Client: The target is a DUF559 domain-containing protein from Rothia aerolata.

Target sequence: MSPHSESVGESITRYRLHEFGFPAPEEQVSIRTPYGLFRPDFIWRDLRVILEFDGRGKYQDYGDTQQALIRERDREKALANQGWIIVRVNWESVYLYPERLARDLKRAFVRARKL

Starting binder: SLEESREKLRKLMKEHKDSFQEFEDAIEKGDDPKKVAELKAKIRRQFRAIVRQAKKSGDDRVPKSNLKVLKMLMKDVEKQQ

Consultant: All structures and binding outcomes here are computed predictions, and none has been measured.

Client: The first trial is M72K+D76H. Binder Met72 touches target Ser11, Ile12 and Tyr15, and Asp76 meets target Val8. What would you anticipate?

Consultant: A large predicted decline. Lys72 keeps only Tyr15, while His76 stays against Val8. Binder Gln21 and Asp25 pick up target Arg56, but probably cannot make up for the lost packing on Ile12.

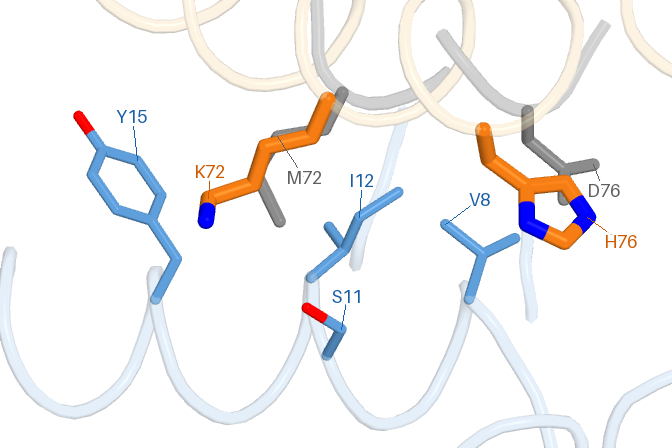
M72K+D76H beside target Val8, Ser11, Ile12 and Tyr15, with old side chains gray, new ones orange and target residues blue. The close-ups each come from a single predicted structure, whose polar contacts are dashed; the text follows the consensus of the predictions, so the two can differ.

Client: Is F20V+E28L+V69K bad news? Binder Phe20 touches target Val8 and Trp91, Glu28 pairs with target Arg56, and Val69 nestles among target Ile12, Tyr15, Arg16 and Tyr95.

Consultant: Yes, predicted binding suffers badly, with no reliable placement of the binder. Burying a charge at 69 could be costly, though an aromatic ring and a salt bridge also go.

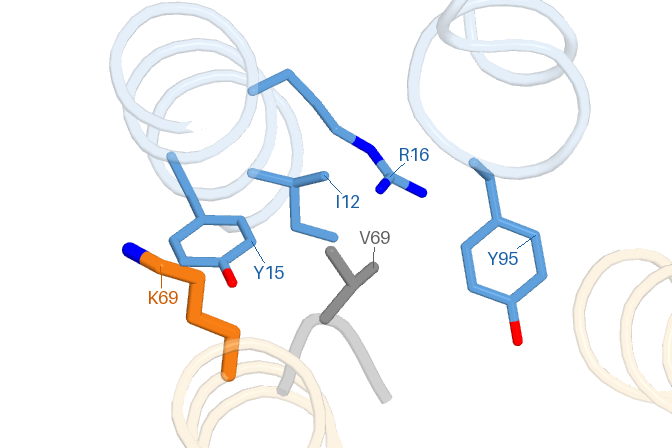
V69K, overlaid on the earlier pose, with target Ile12, Tyr15, Arg16 and Tyr95.

Client: Does M13W+K17F+V69M make it less sticky? Besides Val69, it replaces Met13, against target Tyr95, and Lys17, against target Tyr95 and Leu96.

Consultant: Yes, far less sticky in the prediction, and the pose is uncertain. The larger side chains may crowd Tyr95.

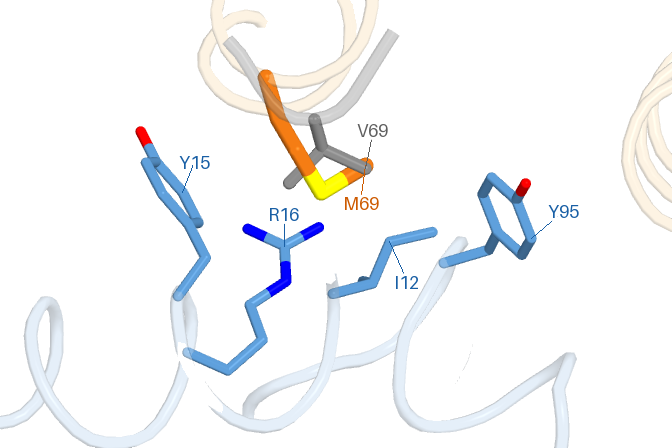
V69M with target Ile12, Tyr15, Arg16 and Tyr95.

Client: Evaluate K14M+D76L. Binder Lys14 rests against target Leu96, and Asp76 against target Val8.

Consultant: Predicted affinity drops sharply. Both contacts persist, and binder Leu73 even reaches target Ile12, so the contacts don't explain the loss.

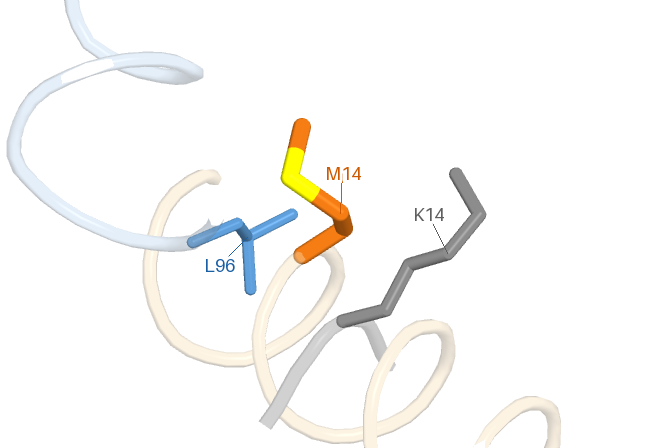
K14M beside target Leu96.

Client: Does K14R+K68R+V69I enhance affinity? Binder Lys68 lies along target Tyr15, and we have met Lys14 and Val69.

Consultant: No, predicted affinity is greatly diminished, with no dependable pose. These are conservative mutations, but even an extra methyl group at 69 might disturb a snug fit.

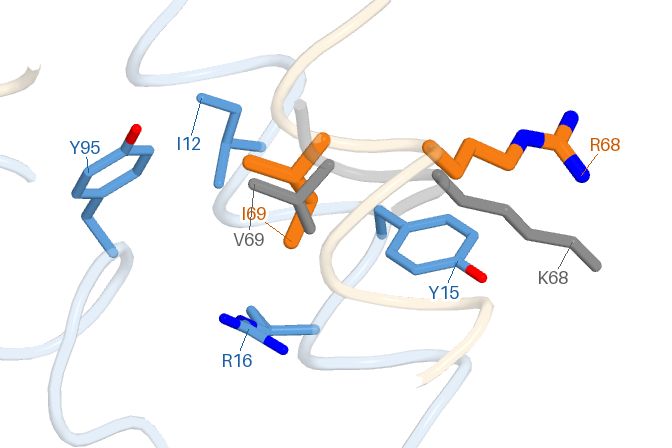
V69I+K68R with target Ile12, Tyr15, Arg16 and Tyr95.

Client: With L70Y+M72R, is binding tightened or loosened? Binder Leu70 touches target Tyr95, and Met72 covers target Ser11, Ile12 and Tyr15.

Consultant: Much loosened, by the look of the prediction, which finds no convincing arrangement. As in the first trial, position 72 gains a charge beside nonpolar Ile12. Tyrosine may also be too bulky at 70.

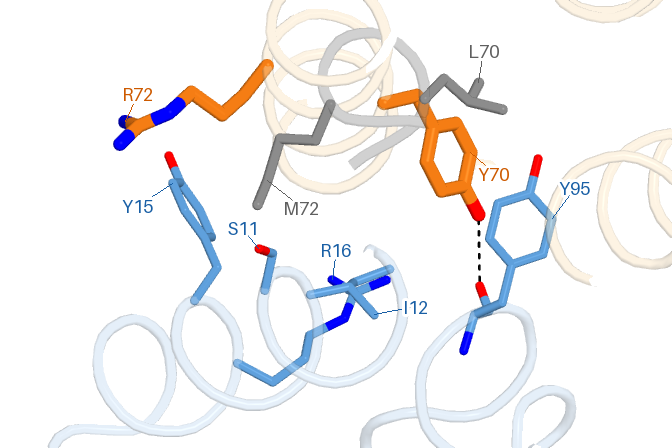
M72R+L70Y with target Ser11, Ile12, Tyr15, Arg16 and Tyr95.

Client: What would you expect from K17S+K68R? Lys17 leans on target Tyr95 and Leu96, and Lys68 on target Tyr15.

Consultant: A steep computed decline, without a trustworthy pose. Serine is probably too short to replace lysine's hydrocarbon stem, although Arg68 could share the blame.

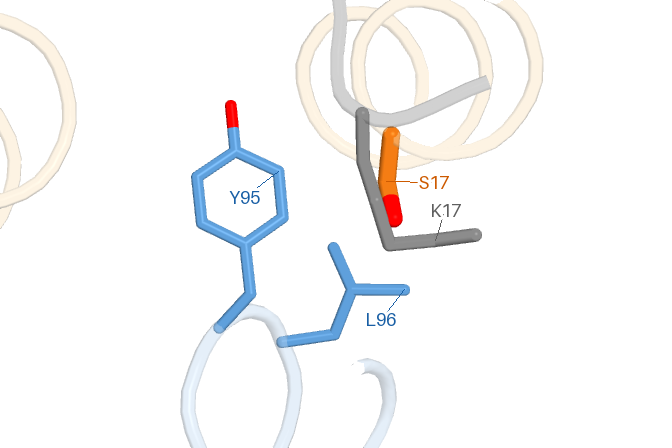
K17S beside target Tyr95 and Leu96.

Client: Is M13F+H16N+K17R bad news? All three binder residues meet target Tyr95, His16 through a hydrogen bond.

Consultant: Yes, predicted binding suffers heavily and the placement is unresolved. Reshaping so much around one tyrosine may spoil its fit.

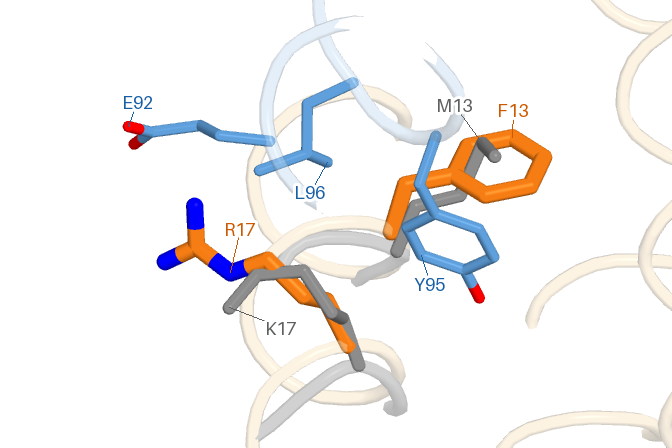
K17R+M13F, overlaid on the earlier pose, with target Glu92, Tyr95 and Leu96.

Client: Is S65A+L73F+D76E less sticky? Binder Ser65 hydrogen-bonds to target Arg16 and Glu19, Leu73 touches target Tyr95, and Asp76 touches target Val8.

Consultant: Yes, it is modelled as less sticky. Phe73 spreads across target Val8, Ile12, Trp91 and Tyr95, while Glu76 and binder Glu24 hydrogen-bond to target His4 and Ser5, respectively. But Ala65 cannot make serine's hydrogen bonds, and binder Phe20 loses Trp91, perhaps displaced by the new ring.

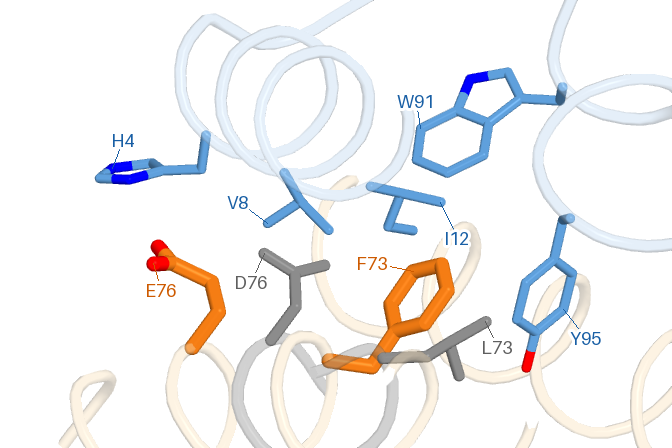
L73F+D76E with target His4, Val8, Ile12, Trp91 and Tyr95.

Client: Evaluate S65N+L73F, which again replaces Ser65, by target Arg16 and Glu19, and Leu73, by target Tyr95.

Consultant: Predicted affinity decreases greatly, and no pose is credible. Asparagine can hydrogen-bond, but its geometry may not suit, or Phe73 may be too large.

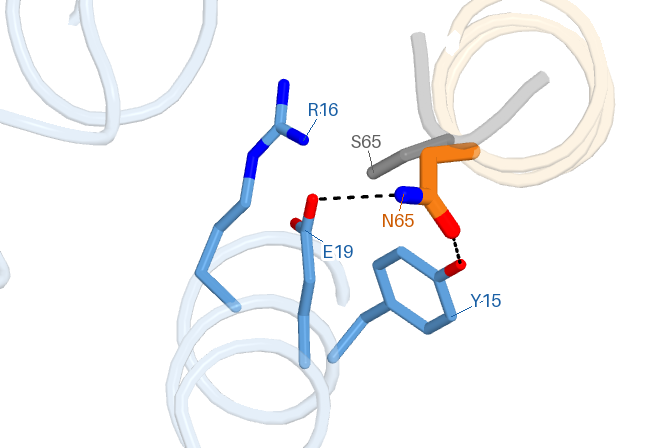
S65N with target Tyr15, Arg16 and Glu19.

Client: Does K42E+V69A enhance affinity? Binder Lys42, in the second helix, has no consistent target contact, whereas Val69 sits in its pocket.

Consultant: No, computed affinity is much diminished and the docking is doubtful. Alanine probably underfills the pocket, though a distant charge reversal could matter too. Smaller, larger and charged replacements for Val69 have all fared poorly, always alongside other mutations.

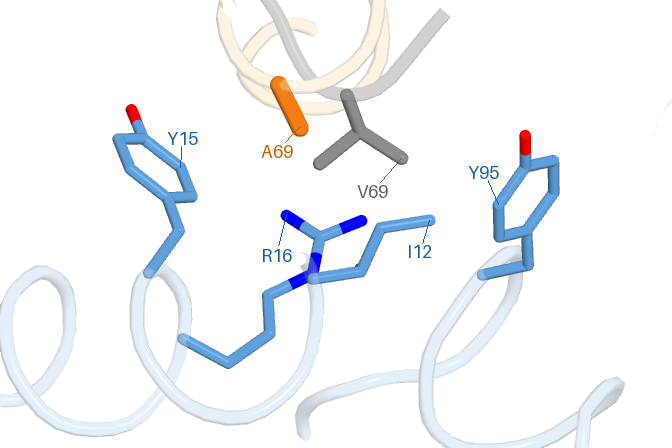
V69A with target Ile12, Tyr15, Arg16 and Tyr95.

Client: Does K68E+L73F tighten or loosen binding? The old residues touch target Tyr15 and Tyr95, respectively.

Consultant: It is predicted to loosen greatly, leaving no settled pose. Phe73 recurs in three losing variants, which makes it suspect without isolating it.

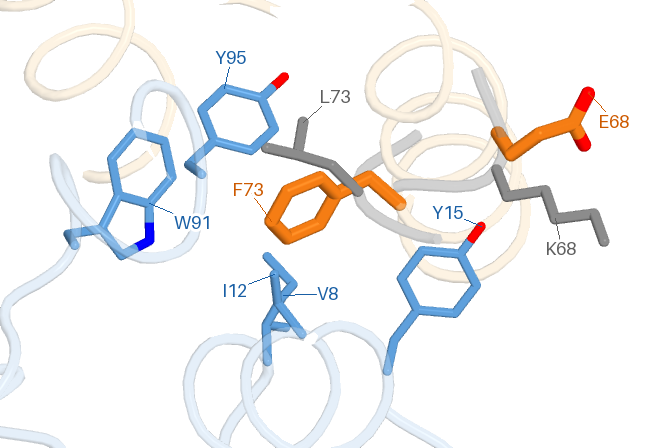
L73F+K68E with target Val8, Ile12, Tyr15, Trp91 and Tyr95.

Client: What do you anticipate for M13F+F20E? Binder Met13 contacts target Tyr95, and Phe20 contacts target Val8 and Trp91.

Consultant: A large predicted decline, with the binding position unclear. Glutamate probably replaces an aromatic ring poorly on that greasy patch, and Phe13 may add crowding.

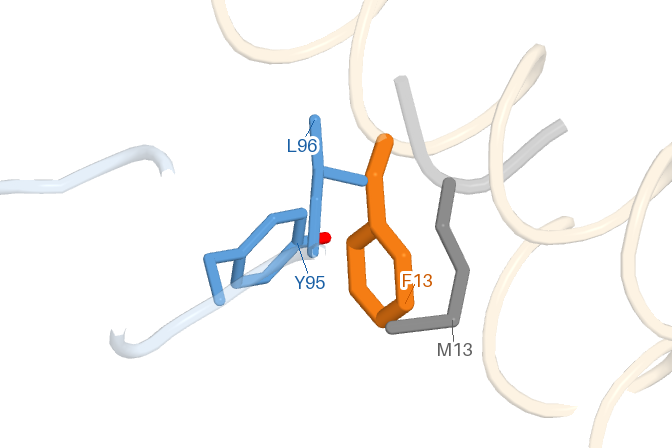
M13F, overlaid on the earlier pose, with target Tyr95 and Leu96.

Client: Is E28R+K68E bad news? Binder Glu28 has the salt bridge to target Arg56, and Lys68 lies against target Tyr15.

Consultant: No, good news: predicted binding rises, and this becomes the running best. Arg28 gives up the salt bridge and only grazes target Tyr59, while Glu68 keeps Tyr15. Those contacts don't explain the gain, but Glu68 is evidently tolerable here, which strengthens the suspicion about Phe73.

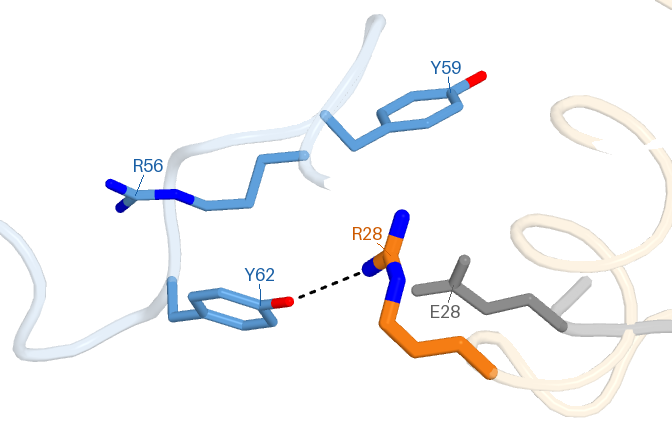
E28R with target Arg56, Tyr59 and Tyr62.

Client: Does adding F20Y+Q21F+S65G make it less sticky? In the running best, Phe20 and Gln21 touch target Trp91, and Ser65 touches target Tyr15 and hydrogen-bonds to target Glu19.

Consultant: No, it is predicted to be about equally sticky, so these mutations are not kept. Both rings touch Trp91 and reach target Ser5, Phe21 adds target Met1, and binder Glu24 hydrogen-bonds to target Ser2. However, Gly65 loses the hydrogen bond, binder Lys17 leaves Leu96, and binder Leu70 leaves Tyr95. Gains and losses plausibly cancel.

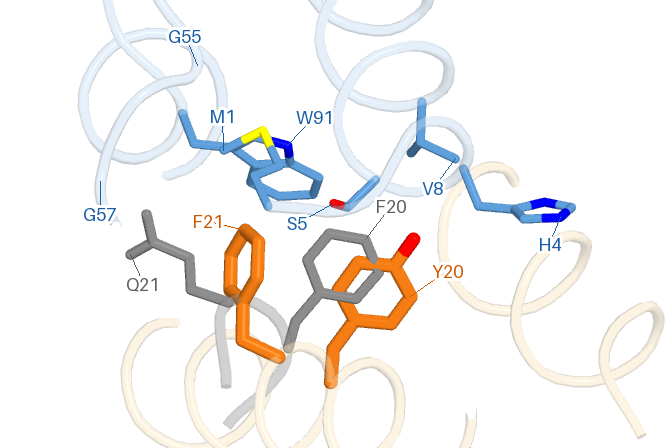
F20Y+Q21F with target Met1, His4, Ser5, Val8 and Trp91.

Client: Evaluate K17L+L70T+D76H. In the running best, Lys17 touches target Trp91, Glu92, Tyr95 and Leu96, Leu70 touches target Tyr95, and Asp76 touches target Val8.

Consultant: Predicted affinity increases greatly, making this the running best. Leu17 leaves Glu92 but keeps the hydrophobic neighbours, which should suit it. Thr70 still touches Tyr95 and adds a hydrogen bond to it. His76 adds target His4, and binder Leu73 gains Val8 and Ile12. No mutation earns sole credit, and D76H also appeared in the first trial's decline, so its companions matter.

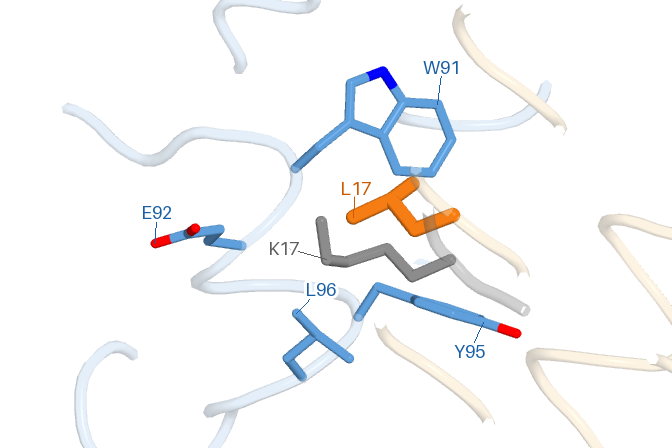
K17L with target Trp91, Glu92, Tyr95 and Leu96.

Client: Which design is best overall?

Consultant: The one carrying K17L+E28R+K68E+L70T+D76H. It is predicted to bind far better than the start, with a confidently modelled interface.

Final sequence: SLEESREKLRKLMKEHLDSFQEFEDAIRKGDDPKKVAELKAKIRRQFRAIVRQAKKSGDDRVPKSNLEVTKMLMKHVEKQQ

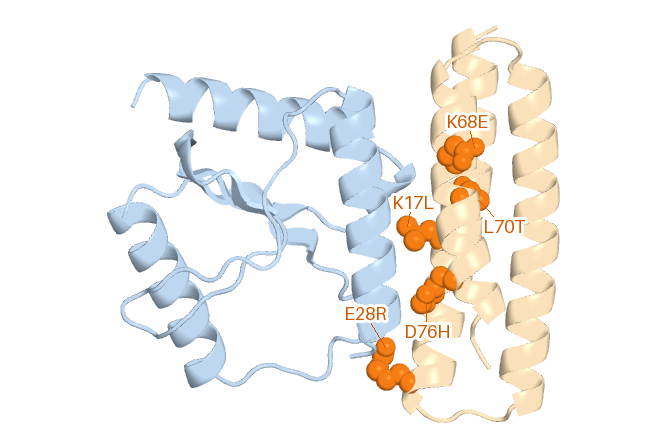
The final complex, with the target pale blue, the binder pale orange and side chains that differ from the start as orange spheres.

Client: So what does this target want from a binder?

Consultant: The predictions favor moderately sized nonpolar side chains, on the binder's first and third helices, covering target Val8, Ile12, Tyr15, Trp91, Tyr95 and Leu96. Target Tyr95 is the hub: binder Met13, Leu17, Val69 and Leu73 surround it, while His16 and Thr70 hydrogen-bond to it. An aromatic residue at binder position 20 suits target Trp91, and Met72 covers target Ile12 and Tyr15.

Around the edge, they favor polar partners. Binder Ser65 and Asn66 hydrogen-bond to target Glu19 and Arg16, respectively, and binder Arg10 and Arg28 to the backbone of target Leu96 and Tyr59. Binder Glu68 lies against target Tyr15, and His76 against target His4 and Val8. The salt bridge from position 28 to target Arg56 looks dispensable.

They disfavor replacing Val69, a positive charge at 72, aromatic bulk at 13, 70 or 73, and a small or charged residue at 20. Every trial combines mutations, so each of these preferences is an inference.